User: The target is a DUF1841 family protein from Pelagicoccus enzymogenes.

Target sequence: MEENPRAKAAILEAVREQISSPESPYVGEHYKRLLDSGHDEQEVLELLGSVLAAEMWEISVQGRAFNEAQYIDRLAQLPDTSWMDEA

Starting nanobody, numbered sequentially along the chain: QVQLQESGGGLVQAGGSLRLSCAASGSISSIMPAGWYRQAPGKQRELVAHSDFYGNTNYADSVKGRFTISRDNAKNTVYLQMNSLKPEDTAVYYCNAVILLLGGRFTNYWGQGTQVTVSS

The predicted pose of the binder on its target:
Amino acid sequence: MEENPRAKAAILEAVREQISSPESPYVGEHYKRLLDSGHDEQEVLELLGSVLAAEMWEISVQGRAFNEAQYIDRLAQLPDTSWMDEA
Amino acid sequence: QVQLQESGGGLVQAGGSLRLSCAASGSISSIMPAGWYRQAPGKQRELVAHSDFYGNTNYADSVKGRFTISRDNAKNTVYLQMNSLKPEDTAVYYCNAVILLLGGRFTNYWGQGTQVTVSS
């Protein structure tokens, strides 16, 4: 399926808002960590966006609420995204 | 505050069509993945149709080929086109959508439901 550019832009915008928000300081912390480890900014935003997109998809498909602890754990694993391969 | 409102339900003869709408209102940035669910009396709520943010769609086997989910992002609205309706489709239909909020927060919301009744 071709990617939806409008959806991708919205995800990246949400990531930027999370980075600067006092309600999600862990996002800003991992943003800086990934930059400091040598990733460029676009790559970091896309990595953060992949975690956000996965959470949105799971919420929608499963009908469950936002799972902040899992979100934080997945962010901490970046740039490793092997958790996406779990069945 | 965010609210989802379904509309378009009603009484229809078997073989007929209805189009349900689910409009999001309030302080939102956008609608992301969304789905339609239905619940008949005495039964559990079941997923009918789902649209992810990449445009992929999924349908319950019982509605494949008859129902189509779509969206109009400019109106923050999700639709369910229901064709070839059967009495077994009688239920309250709910929408559920993941909504982006200020600060990059997100969660899902449920609508209040709209009744669809299909008579034979």

All structures and binding effects here come from computation rather than measurement.

What does F53I do to the starting design?

Expert: This candidate is expected to be a stronger binder, and it becomes the template for further substitutions. In CDR2, Phe53 rests against the target's Ala7, Ile11 and Ala53, while isoleucine keeps only Ala7 and Ile11. Elsewhere, the binder's Tyr37 gains hydrogen bonds to the backbone of target Val61 and Gly63, and its Leu47 meets Val61, although its Leu100 leaves Ala10 and Met56. The smaller hydrophobic side chain may let the framework settle closer.

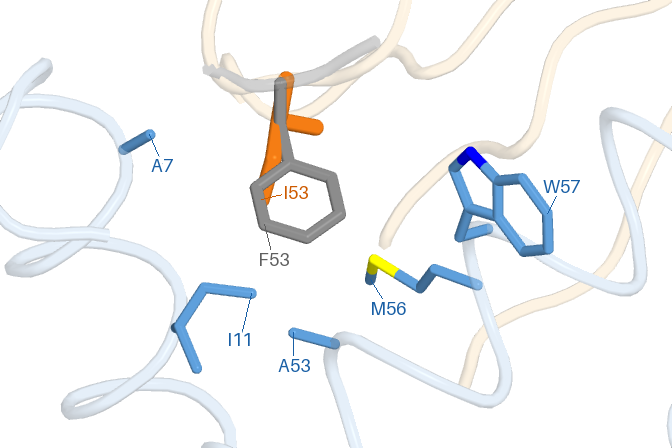
F53I near target Ala7, Ile11 and Ala53, with the old side chain gray, the new one orange and target residues blue. In every panel, a dashed line is a polar contact in that particular model; the description keeps to bonds found in a majority of the models.

User: What about L101Q, in CDR3?

Expert: A far weaker binder is expected. Leu101 only grazes the target's Glu17, yet glutamine leaves the nanobody without a reliable predicted pose. The contacts don't explain so large an effect.

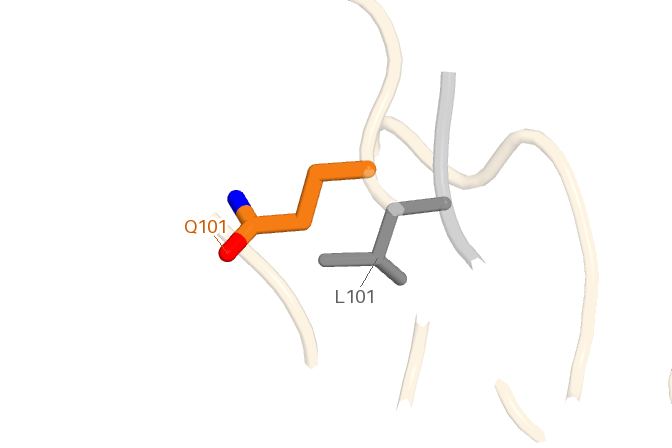
L101Q, with no target residue close enough to be drawn.

User: How does I53Y compare with the template?

Expert: It is expected to bind more weakly, so Ile53 stays. Tyrosine keeps the contact with target Ala7 and both touches and hydrogen-bonds to Arg6, while the binder's Tyr54 reaches Asn4. However, it gives up the target's Ile11. Both aromatic residues fare worse here than isoleucine, which suggests that a bulky ring fits poorly against this helix, even with a hydrogen bond on offer.

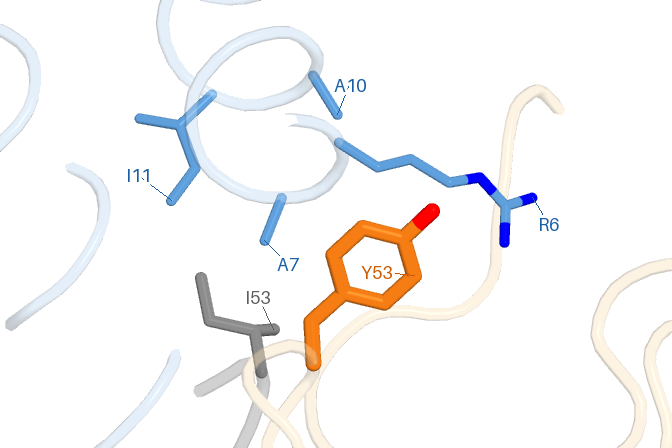
I53Y beside target Arg6, Ala7, Ala10 and Ile11.

User: And D52L, next door?

Expert: That candidate is expected to be a much weaker binder. Asp52 just brushes the target's Trp57, and with leucine no dependable complex emerges. So slight a contact says little about the cause, though aspartate may help hold the CDR2 turn through hydrogen bonds that leucine cannot make.

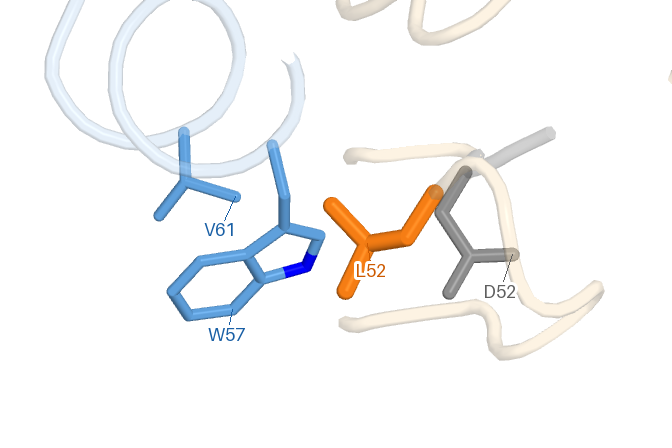
D52L overlaid on the template's pose, near target Trp57 and Val61.

User: What happens with L100Y?

Expert: Predicted binding is far weaker. Leu100, in CDR3, lies against Ala14 on a target helix, whereas the tyrosine version cannot be placed with confidence. Alanine lets a partner come close to the helix backbone, so there may be too little room for a long, rigid ring.

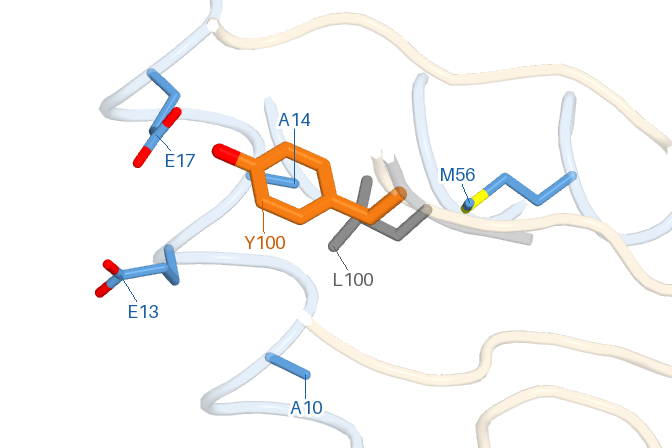
L100Y among target Ala10, Glu13, Ala14, Glu17 and Met56.

User: Suppose H50L and V98S are made together.

Expert: The pair is expected to make a far weaker binder. In CDR2, His50 hydrogen-bonds to target Ser60 and leans on Ser60 and Val61. In CDR3, Val98 nestles against Met56, Ile59 and Ser60. Leucine cannot supply that hydrogen bond, and serine offers little nonpolar surface. Either change, or both, could be why the pose becomes uncertain.

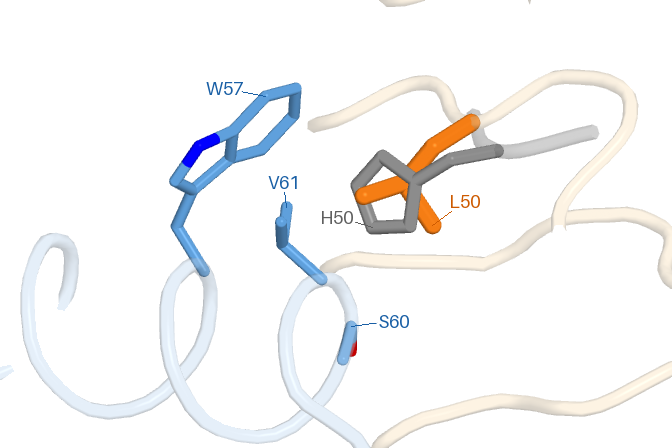
The H50L substitution near target Trp57, Ser60 and Val61.

User: What does V98K do alone?

Expert: It too is expected to bind much more weakly, with no trustworthy pose. Lysine puts a long, charged side chain where valine meets the target's Met56, Ile59 and Ser60. Burying a charge on this largely nonpolar patch is probably costly.

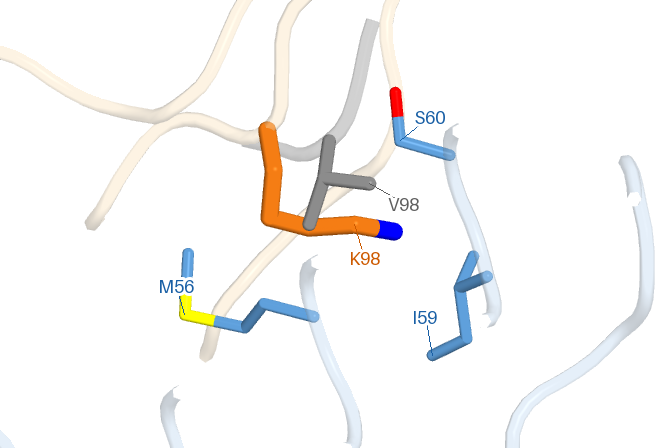
V98K facing target Met56, Ile59 and Ser60.

User: How about H50N with G103L?

Expert: Together they give what is expected to be a stronger binder, and both enter the template. Asn50 keeps histidine's hydrogen bond to target Ser60 but trades its packing against Ser60 and Val61 for Trp57. The binder's Pro33 and Asn58 also reach Trp57, and its Leu100 regains Ala10. In CDR3, Leu103 retains the backbone hydrogen bond that glycine makes to target Glu17. A smaller polar residue at 50 may help the binder close around the tryptophan, but neither substitution appears alone, so the credit cannot be assigned.

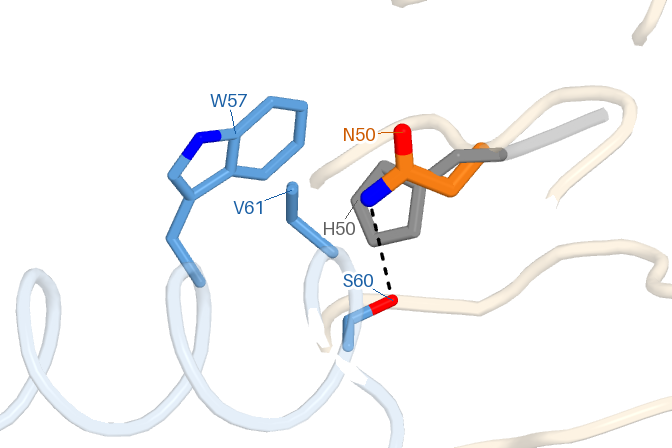
The H50N substitution beside target Trp57, Ser60 and Val61.

User: What comes of P33I plus G104D?

Expert: The expectation is a far weaker binder. Pro33, in CDR1, sits against target Met56 and Trp57, and the backbone of Gly104 hydrogen-bonds to Glu17 and Gln18. After the changes, no convincing pose remains. Isoleucine could reshape CDR1, while aspartate could restrict the CDR3 backbone or repel Glu17. Their effects cannot be separated.

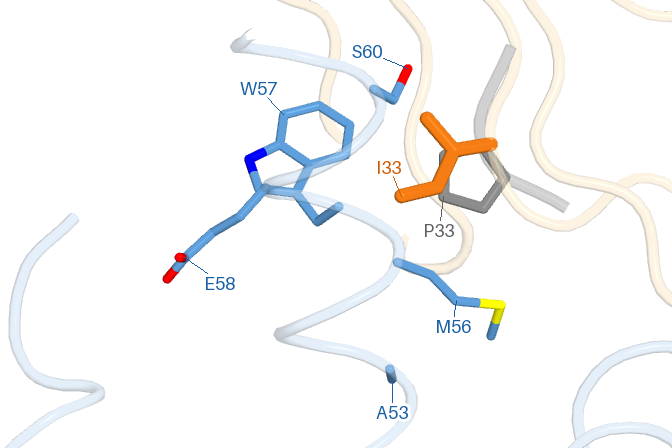
P33I overlaid on the template's pose, near target Met56, Trp57 and Ser60.

User: And N108F?

Expert: Much weaker binding is expected. Asn108, at the base of CDR3, touches the target's Ile59. Phenylalanine might seem a natural partner for isoleucine, but the complex becomes uncertain, perhaps because the ring needs more space than this spot allows.

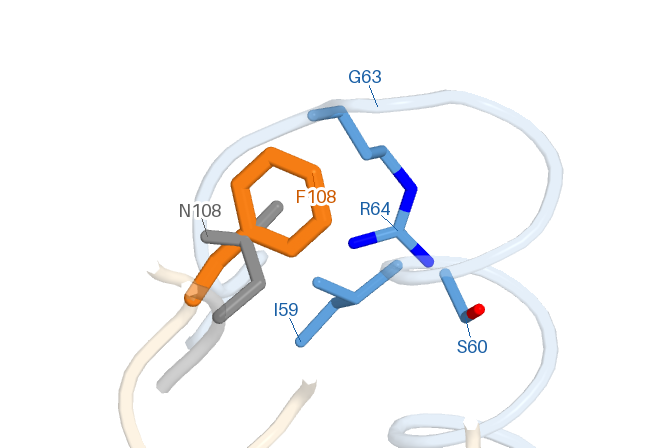
N108F near target Ile59, Ser60, Gly63 and Arg64.

User: What is the prediction for V98F?

Expert: This candidate is expected to be a far weaker binder. Valine's fit against target Met56, Ile59 and Ser60 gives way to no reliable arrangement. Since lysine also fares badly here, size may matter as well as polarity: the site seems to suit a compact hydrophobic residue.

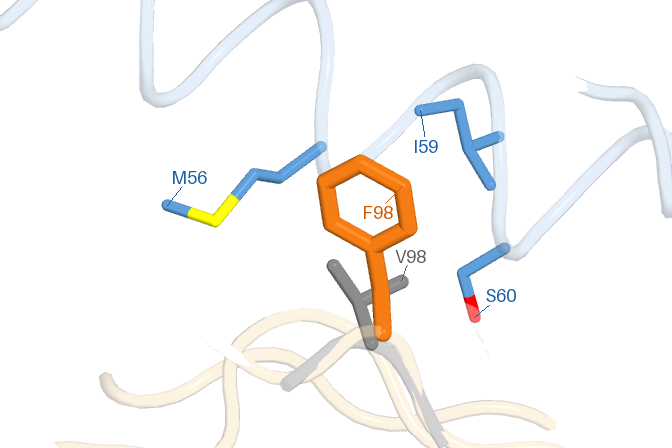
V98F overlaid on the template's pose, facing target Met56, Ile59 and Ser60.

User: What if N50H is combined with F106W?

Expert: The result is expected to bind far more weakly, and its placement is unresolved. In the template, Asn50 engages target Trp57 and Ser60, while Phe106, in CDR3, lies among Leu52, Glu55, Met56, Ile59 and Phe66. Histidine at 50 is compatible with a pose in earlier designs, so crowding by the larger tryptophan is plausible, though this pair does not isolate it.

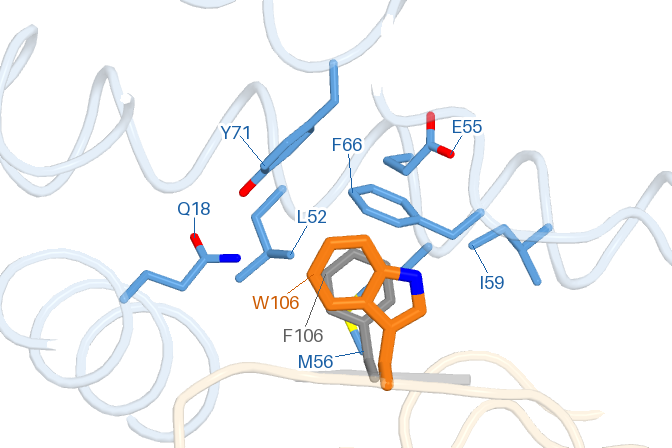
The F106W substitution among target Leu52, Glu55, Met56, Ile59, Phe66 and Tyr71.

User: How does I53P fare?

Expert: It is expected to be a stronger binder and becomes the template. Proline keeps isoleucine's contact with target Ala7, loses Ile11 and adds a hydrogen bond from its backbone to Asn4. The binder's Tyr54 now packs against Asn4 and Ala7 and hydrogen-bonds to the backbone of Lys8. A small, rigid residue may set the CDR2 turn so that its neighbor engages better, in keeping with the poorer showing of aromatics at 53.

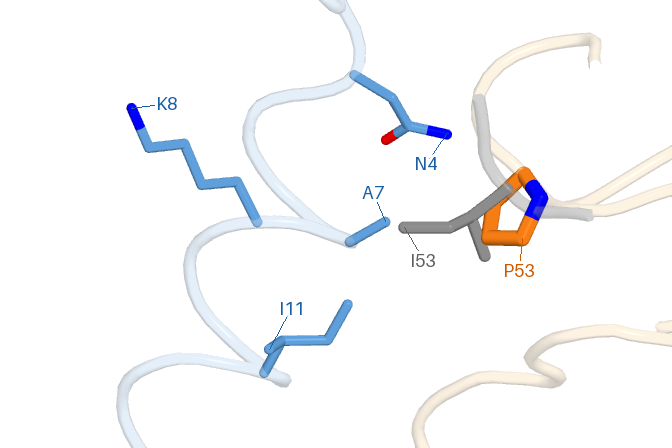
I53P beside target Asn4, Ala7, Lys8 and Ile11.

User: What about M32Y, in CDR1?

Expert: A weaker binder is expected. Met32 touches the target's Ile11 and Met56, whereas tyrosine makes no lasting contact. The binder's Leu100 picks up Met56, apparently without making up the loss. Flexible methionine probably fits between these helices more easily than a stiff ring.

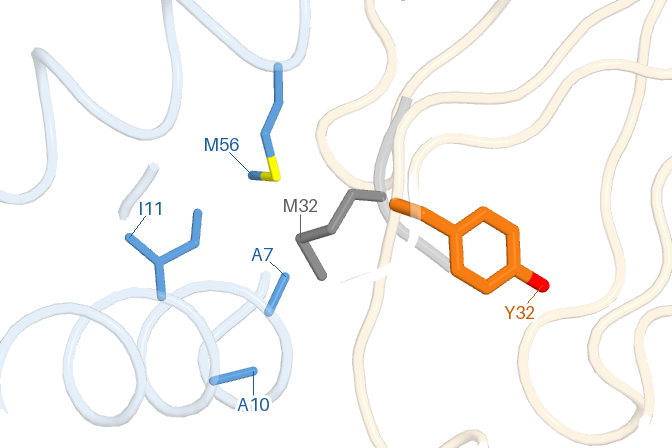
M32Y near target Ala7, Ala10, Ile11 and Met56.

User: And F106D?

Expert: Binding is expected to be far weaker. Phe106 fills a mostly hydrophobic pocket lined by target Leu52, Glu55, Met56, Ile59, Phe66 and Tyr71, and aspartate yields no credible pose. It would likely leave the pocket underfilled and bring a negative charge close to Glu55.

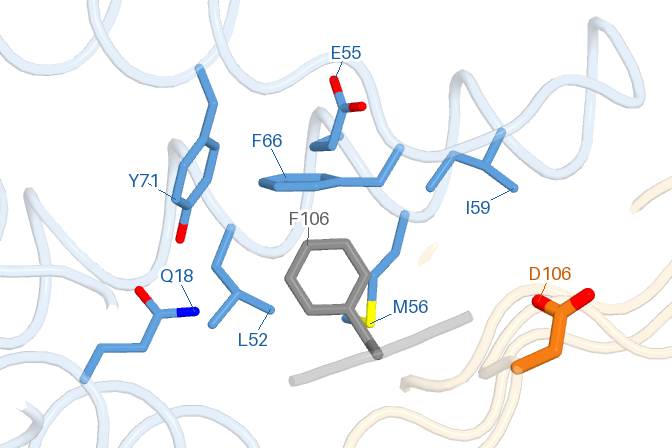
F106D overlaid on the template's pose, among target Leu52, Glu55, Met56, Ile59, Phe66 and Tyr71.

User: What do G35T and L103P do together?

Expert: They are expected to produce a much weaker binder, with no well-defined complex. Gly35, in CDR1, scarcely reaches target Ser60, and Leu103 hydrogen-bonds through its backbone to Glu17. Threonine adds bulk where there is no side chain, while proline removes a backbone NH and constrains the loop. Either could be responsible.

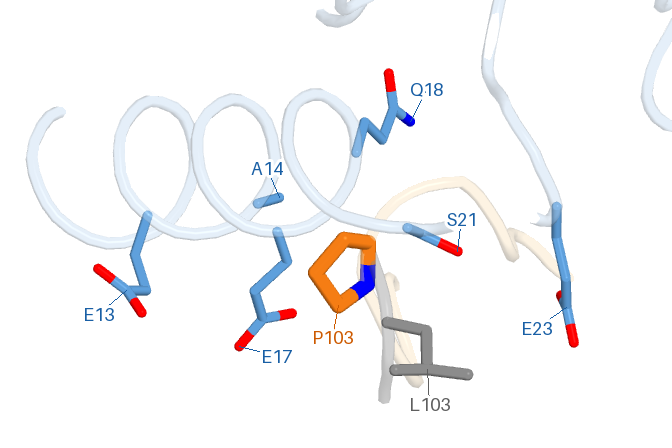
L103P overlaid on the template's pose, near target Ala14, Glu17 and Gln18.

User: Which design is best overall?

Expert: The template carrying H50N, F53P and G103L. It is expected to be a far stronger binder than the starting nanobody, and its interface is predicted with confidence.

Final sequence: QVQLQESGGGLVQAGGSLRLSCAASGSISSIMPAGWYRQAPGKQRELVANSDPYGNTNYADSVKGRFTISRDNAKNTVYLQMNSLKPEDTAVYYCNAVILLLLGRFTNYWGQGTQVTVSS

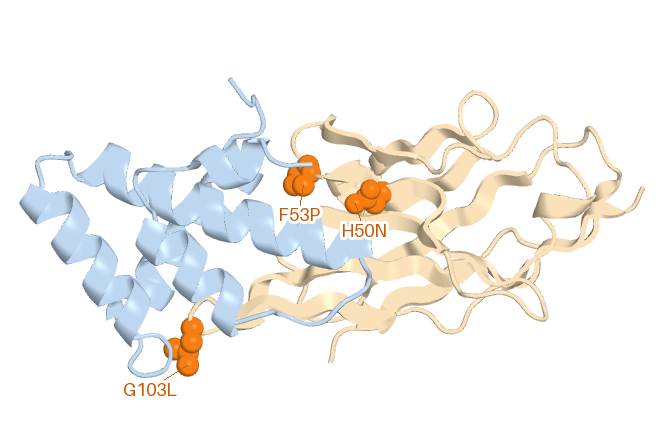
The whole final complex, with the target pale blue, the binder pale orange and side chains that differ from the start as orange spheres.

User: What does this target want from a binder?

Expert: The predictions favor well-fitted hydrophobic side chains on the target helix that carries Met56 and Ile59. On the binder, that means phenylalanine at 106 in the pocket, compact valine at 98, and flexible methionine at 32 bridging to target Ile11. Leu100 covers target Ala10 and Ala14.

Around the target's Trp57, the favored design gathers Pro33, Asn50, Asp52, Asn56 and Asn58, with small, polar Asn50 also hydrogen-bonding to Ser60. Position 53 does best with proline, alongside Tyr54 against the target's first helix. The binder's backbone at 103 and 104 bonds to target Glu17, with 104 also reaching Gln18, and Arg105 forms a salt bridge with Glu23. Framework Tyr37 bonds to the target backbone at Ser60, Val61 and Gly63. Those last side chains, Arg105 and Tyr37, are never varied, so their importance rests on contacts alone.

The predictions argue against aromatic rings at binder positions 32, 53, 98, 100 and 108, and against lysine at 98 or aspartate at 106. They also favor keeping Asp52 and Leu101, whose modest contacts give no warning of how much their substitutions cost.